# A nanobody against the sheet face of a DUF695 protein

How does a binder hold on to a surface where charge and grease sit side by side? Our target, a DUF695 domain-containing protein from Lysobacter, posed that problem. Its strands displayed carboxylates, hydrophobic side chains and arginines close together, and covering a charge costs energy unless something replaces the water around it.

The target sequence was: MGWWSRWFGKRGIAENGEHAVIVSFDYGSPDTAALAELGEQLRAALGDSGDGEYDGHEIAENGSDGTFFMYGPDADRILARVRPLLEGHGQLRHLTARLRYGEAGRNAPETVLEIG

The starting nanobody was: EVQLLESGGGEVQPGGSLRLSCAASGFTLRRRNMSWYRQAPGKQREWVSTIKYDGSTNYAESVKGRFTISRDNAKNTLYLQMSSLRAEDTAVYYCAKGRALYTGPVDDEEGYAYWGQGTLVTVKP

Computed backbone of the complex, before any changes:
Amino acid sequence: MGWWSRWFGKRGIAENGEHAVIVSFDYGSPDTAALAELGEQLRAALGDSGDGEYDGHEIAENGSDGTFFMYGPDADRILARVRPLLEGHGQLRHLTARLRYGEAGRNAPETVLEIG
Amino acid sequence: EVQLLESGGGEVQPGGSLRLSCAASGFTLRRRNMSWYRQAPGKQREWVSTIKYDGSTNYAESVKGRFTISRDNAKNTLYLQMSSLRAEDTAVYYCAKGRALYTGPVDDEEGYAYWGQGTLVTVKP
């Protein structure tokens, strides 16, 4: 019985803790509503599948670039779930996914992929 | 959409106490460094306190021992318990959400992406 089960029992956290998929992009638009709509699609896809949780986005004040934040037990499954939605959105450019395979601040392994 | 809504401000006598709240929505508060800042009339906004994602806390020297930052992750809410209040604590208090990828000093405004509209604390003479 691992201490992970005791600490997070209800979420099924993997051996290295919570994984993350952090997607950076160039945007160049003041249209925050379009990003919010994409965010709701990400939230629905991850929630419906149970693969993870969408935890919002950040965008530069001038609208030049931004980042989506997603978390769950398996970064590979999270990315697989959301990649078609991200690639299908024509206003996002230079999409880069950073996959963290474990808890923040614990030197978890990371992979960086260009996905668009 | 990220929202930070501060409450709990008001008028209080010197030596009194107030508890400020910051209700957060659109993100999970425990995943970010969260801070309180304040701005007195005619002054620059100044850092008050931070609670980091790992739960550790930091305080400006002027408030150490009097203020306590805390959070309730189930309610997605940040708190500032203020005691032994003084006239110089009069200010609008702001809640700030830390940038997820920022690694610099916790008292640097560059590390915060979103700010609430603030709640006024007035310590009467």

Every structure and binding effect here was predicted by computation, and none was measured. Residues are numbered sequentially along each chain, without an antibody scheme.

At the outset, the binder's CDR1 faced the acids. Its T28 hydrogen-bonded to target D55, R30 paired with target E18, R31 with target E18, E53 and D55, and R32 with target E58. From CDR3, K97 and the backbone of A100 also reached E58, while A100 and L101 rested on target F69 and I22, respectively. Each step mutated the best design so far.

## The hydrophobic patch and its surroundings

We began with L101D in CDR3, which was predicted to be neutral. The leucine had lain against target I22, whereas the aspartate only grazed target R98. Binder A100 lost its backbone hydrogen bond to target E58, and binder Y114 settled against that glutamate. These changes may have offset one another, and the starting design stayed.

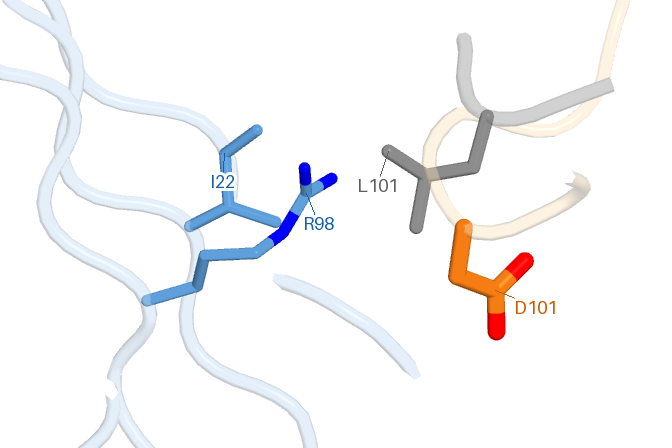
L101D near target I22 and R98, with the old side chain in gray, the new one in orange and target residues in blue. Here and below, any dashes link polar atoms that lie close in one sampled model; a bond that most other predictions lack is treated as absent in the text.

R32W, in CDR1, left computed binding about where it was. Arginine had offered a salt bridge to target E58 and a hydrogen bond to target Y71. Tryptophan instead hydrogen-bonded to target D55 and leaned on target F69, plausibly a fair exchange for a large ring that also carries a donor. It was not kept.

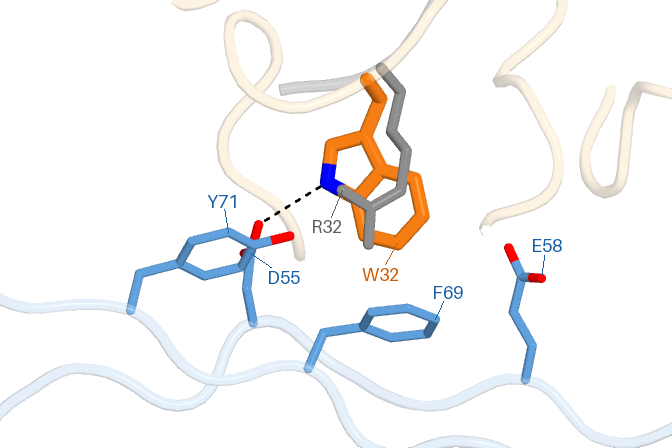
R32W with target D55, E58, F69 and Y71.

With E110S in CDR3, predicted affinity increased, giving a new best design so far. Neither residue had a lasting contact with the target, although binder Y53 now met target G105. Removing a negative charge may have eased the approach to an acidic surface, but the local contacts did not explain the gain.

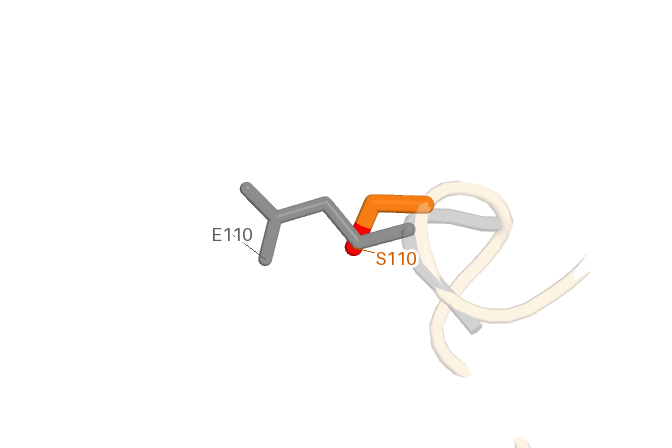
E110S, with no target residue close enough to be drawn.

Next came G98I and R99Y in CDR3, and computed binding went down. Both original residues had only brushed target E58. The isoleucine found no steady partner, while the tyrosine lay against target R43, Y54, D55 and G56 and formed backbone hydrogen bonds with target H57. That sounds attractive, but the nanobody had taken a different pose, apparently a poorer one overall. The pair was dropped.

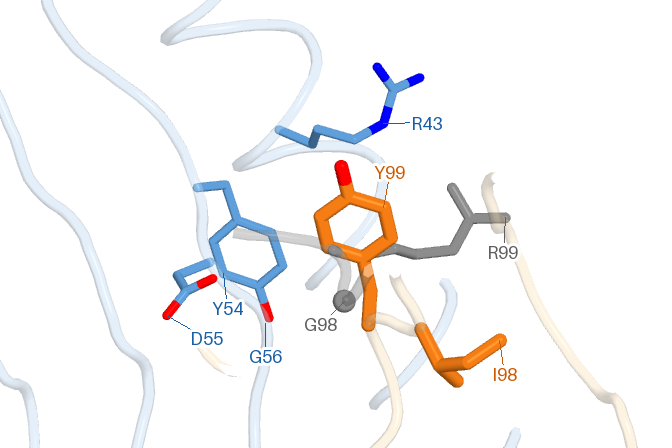
R99Y and G98I with target R43, Y54, D55 and G56, the old binder laid onto the new pose.

T28R together with L101P was predicted to be beneficial, and both were carried forward. R28 kept the backbone hydrogen bond to target D55 and replaced threonine's other hydrogen bond with packing. Proline rested on target R98, where leucine had covered target I22 and F69. Binder R32, by then paired with D55, switched to target E58 and left target Y71 for F69. At E58, packing by binder Y114 replaced the backbone bond from binder A100. Proline may have reshaped the loop, but neither mutation was tested alone.

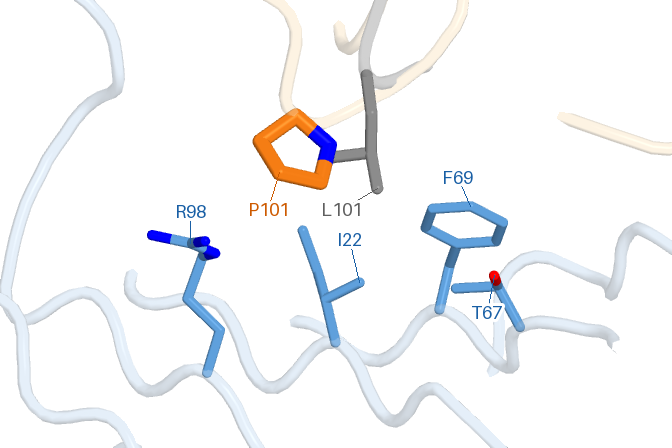
L101P with target I22, T67, F69 and R98.

## Around the target's D55, E58 and F69

Predicted affinity decreased with A113L, near the end of CDR3, so alanine stayed. It had scarcely reached target E58, and leucine pressed against it. One reading is that the added hydrocarbon crowded a carboxylate already engaged by binder R32 and K97, without offering it a polar partner.

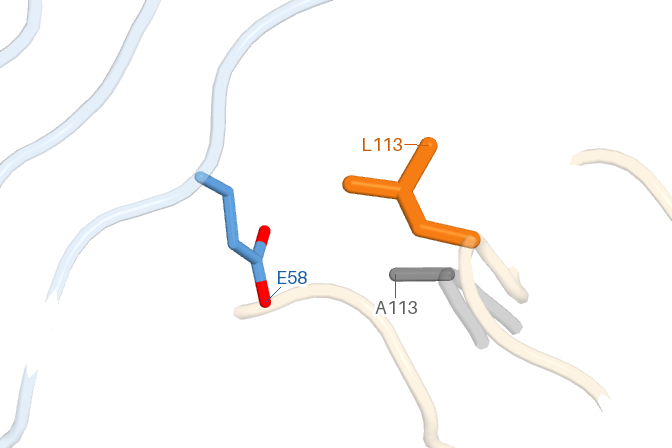
A113L beside target E58.

The following step combined F27R and A113K, and computed binding went down sharply. The old residues had only skimmed target D55 and E58, respectively, and the variant could not be placed reliably. Position 27 often supports the fold of CDR1, which might have mattered. In any case, extra positive charge near acids was no guarantee of improvement.

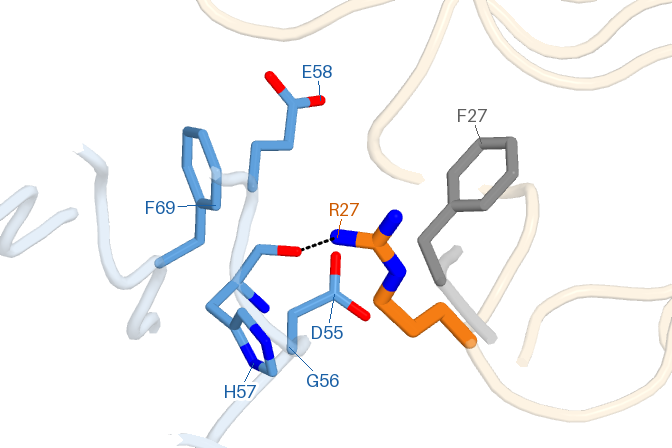
F27R with target D55, G56, H57, E58 and F69.

A100K, on its own, was predicted to be strongly deleterious. Alanine had sat lightly by target I22 and F69. Lysine lay along F69, but its charge came close to the target's R100, and binder P101 lost its contact with target R98. Repulsion in this pose was a likely cause, and the mutation was set aside.

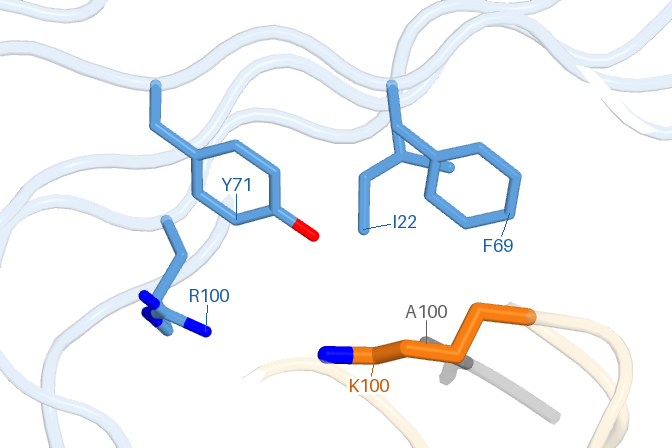
A100K with target I22, F69, Y71 and R100.

When R30H was paired with P101K, predicted affinity decreased. Histidine gave up the salt bridge to target E18, and lysine traded packing on target R98 for a hydrogen bond to target S24. The pose shifted, with binder R32 gaining a salt bridge to target D55 and binder Y114 leaving target E58. Either mutation could have been responsible, and neither was kept.

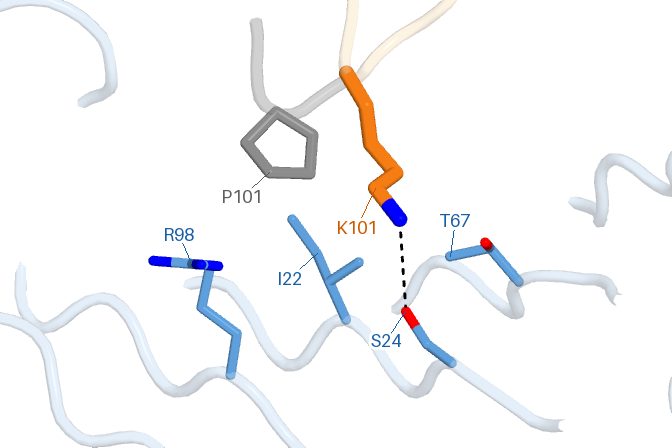
P101K with target I22, S24, T67 and R98.

F27K, R31L and A100M came together, and computed binding fell steeply. No dependable pose emerged, so only the old contacts could guide us. F27 and A100 had been marginal contacts, but R31 had bridged target E18, E53 and D55 and rested on target Y71. Leucine cannot pair with acids, which made it a natural suspect among the three.

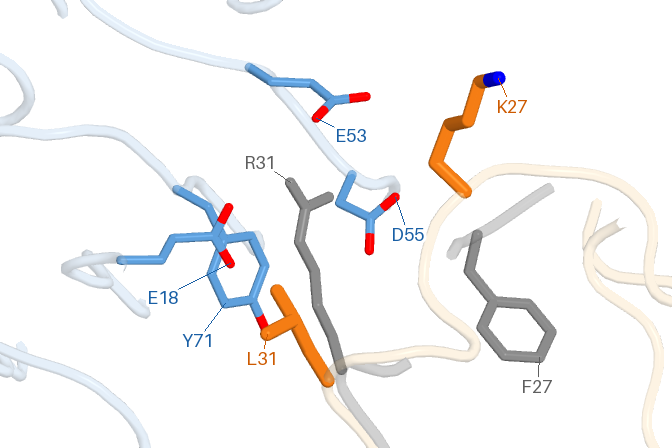
R31L and F27K with target E18, E53, D55 and Y71, the variant laid onto the earlier design's pose.

## CDR1, CDR2 and the rim of the site

For F27L with Y53H, the predicted effect was deleterious. Leucine lost phenylalanine's faint contact with target D55. In CDR2, tyrosine had lain on the target loop at A104 and G105, whereas histidine sat on target I22 and F69 in a shifted pose. Binder K97 lost its salt bridge to target E58, and binder R28 and P101 lost packing, suggesting that the move cost more than it returned.

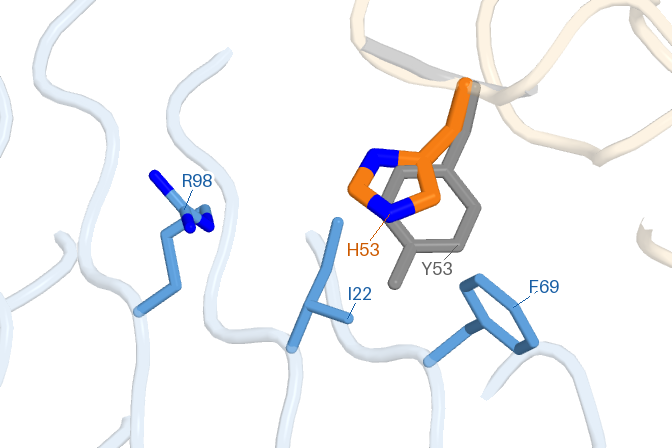
Y53H with target I22, F69 and R98, the old binder laid onto the new pose.

Then came G26D, R28T and A100K, and computed binding went up, making this the best design so far. D26 had no steady contact, and the restored T28 kept the backbone hydrogen bond to target D55. As the pose shifted, binder R32 gained a hydrogen bond to the D55 backbone, and both it and binder K97 packed against target E58, which binder Y114 released.

Remember that A100K alone had been very costly in the predictions. Here the lysine merely brushed target T67 and F69, so the shift may have spared it the repulsion from target R100. A mutation's effect can depend on its company, and none of these three could take the credit alone.

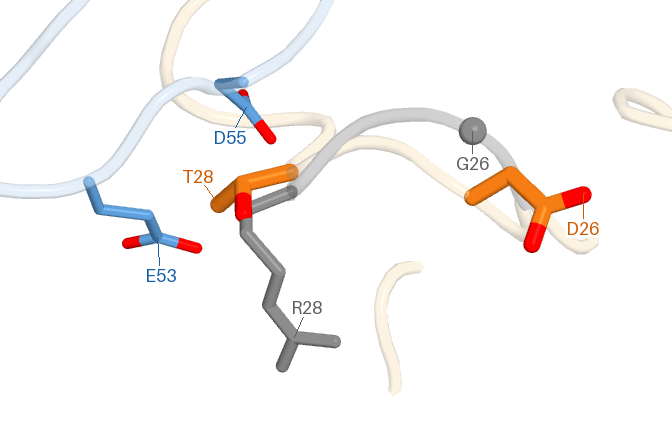
R28T and G26D with target E53 and D55.

Predicted affinity decreased greatly with T28R, R32F and Y102S, and the model found no convincing placement. Phenylalanine could not reproduce R32's salt bridge to target E58 or its bond to the target D55 backbone. Serine removed a ring that had covered target I22 and hydrogen-bonded to target R100. Since R28 had been tolerated earlier, those two losses seemed the likelier causes.

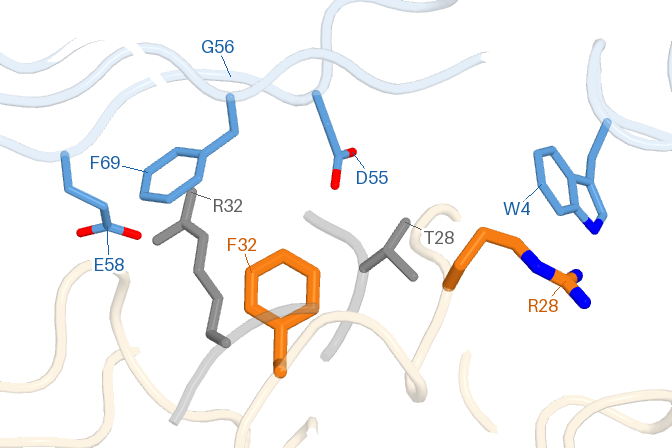
R32F and T28R with target W4, D55, G56, E58 and F69.

D54G, a single mutation in CDR2, sent computed binding far down. The aspartate had only grazed target A104 and G105, and glycine made no steady contact. Yet the pose shifted. Binder T28 gained a hydrogen bond and binder K100 gained packing, but binder R32 lost its bond to the target D55 backbone, and it and K97 no longer packed against target E58. Perhaps glycine loosened CDR2, since the direct contacts could not explain so large an effect.

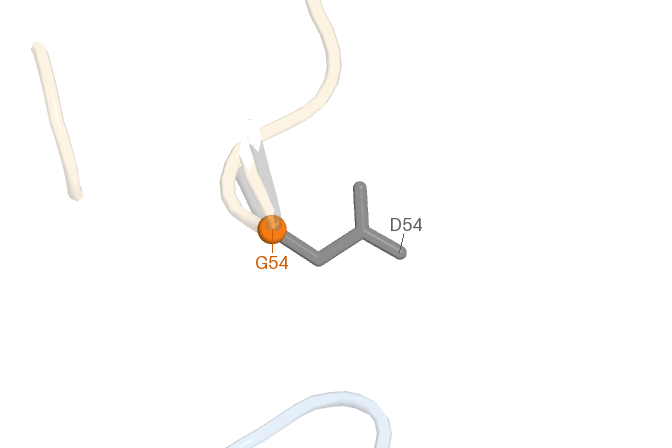
D54G, the old binder laid onto the new pose, with no target residue close enough to be drawn.

## The acidic strands opposite CDR1

R32L was predicted to be highly deleterious. Leucine preserved the packing against target F69 but lost the salt bridge to target E58 and the hydrogen bond to the target D55 backbone, and the nanobody adopted a different pose. This single mutation suggested that hydrophobic contact alone was insufficient here. The tryptophan tolerated in the starting design had at least kept a hydrogen bond.

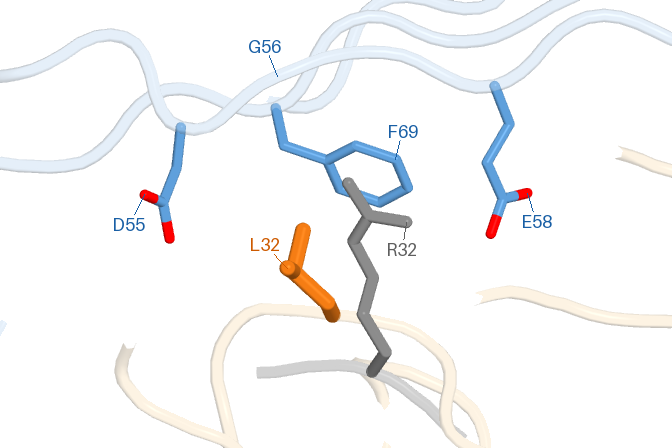
R32L with target D55, G56, E58 and F69.

With R32Y, K100R and P101L, computed binding dropped a long way, and the pose became uncertain. Tyrosine removed the charge facing target E58, arginine put a bulkier cation near target T67 and F69, and leucine replaced a proline that now rested on target I22. Losing R32 may have been enough, though this step could not separate the three.

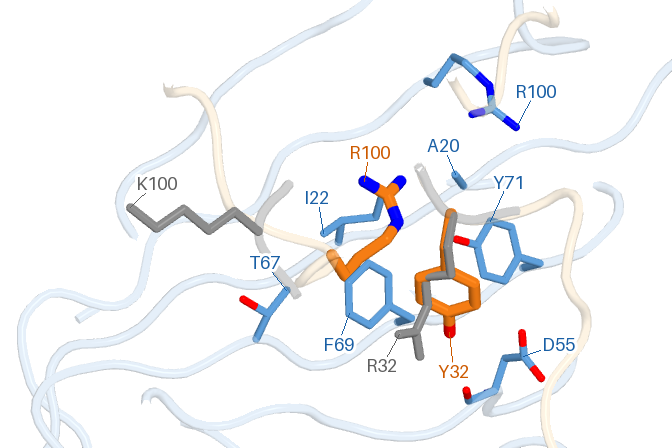
K100R and R32Y with target I22, D55, T67, F69, Y71 and R100, the variant laid onto the earlier design's pose.

R31Y plus P101L brought a large decrease in predicted affinity, with no trustworthy pose. Tyrosine might in principle stack on target Y71, but it could not replace the salt bridges to target E18, E53 and D55. Leucine had occupied position 101 in the starting design, so suspicion fell mainly on R31Y, without proof.

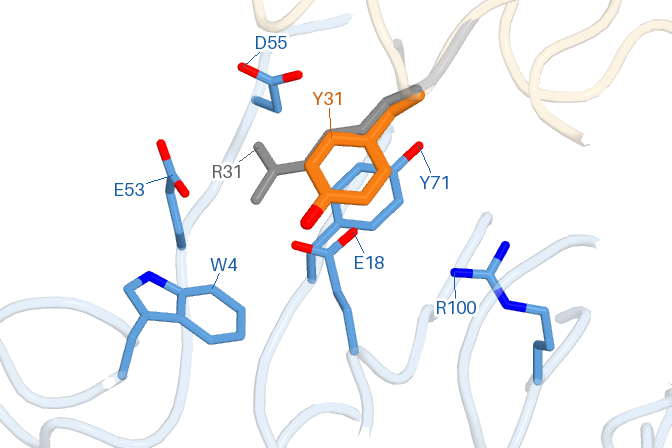
R31Y with target W4, E18, E53, D55, Y71 and R100, the variant laid onto the earlier design's pose.

For R32A, the prediction was strongly deleterious, and no reliable complex was obtained. A methyl group could supply neither arginine's polar bonds to target D55 and E58 nor its reach across target F69. With nothing else changed, this supported a role for R32 in holding the pose.

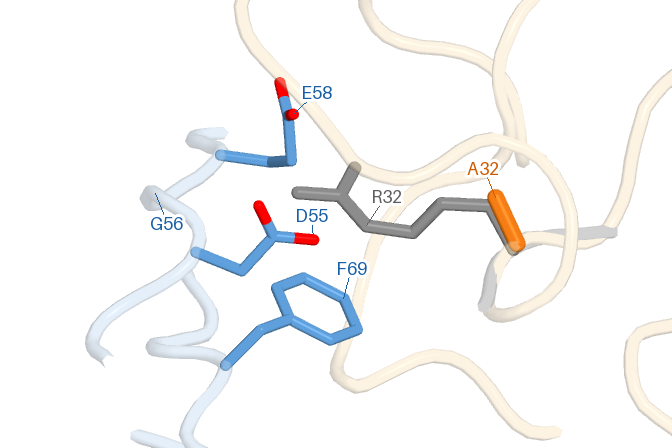
R32A with target D55, G56, E58 and F69, the variant laid onto the earlier design's pose.

## The interface as a whole

The best design overall carried G26D, A100K, L101P and E110S, with position 28 back at threonine. Its predicted affinity was far higher than that of the start.

Its sequence was: EVQLLESGGGEVQPGGSLRLSCAASDFTLRRRNMSWYRQAPGKQREWVSTIKYDGSTNYAESVKGRFTISRDNAKNTLYLQMSSLRAEDTAVYYCAKGRKPYTGPVDDESGYAYWGQGTLVTVKP

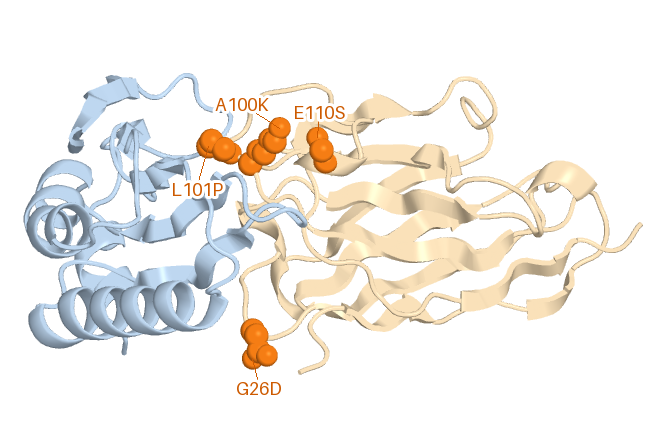
The final complex, with the target in pale blue, the binder in pale orange and side chains that differ from the start as orange spheres.

So what did this target want? The predictions favored, above all, well-placed cations against its acids. In CDR1, that meant R31 among target E18, E53 and D55, R30 beside E18, and R32 pairing with target E58 while covering target F69. In CDR3, K97 also paired with E58, and R99 reached target D65. Position 28 held D55 through a backbone hydrogen bond as either threonine or arginine.

Around that core, the favored design used rings, with P101 and Y102 on target I22, Y102 also hydrogen-bonding to target R100, and Y53 on target A104. The predictions preferred small alanine at binder position 113, serine over glutamate at 110 and aspartate over glycine at 54, although the last two made little or no contact.

They disfavored replacing the central arginines with side chains that could not keep their polar bonds, adding bulk beside target E58, and bringing a positive charge close to target R100. New contacts often failed to raise computed binding, so each is best judged by what it does to the pose and to the salt bridges already there.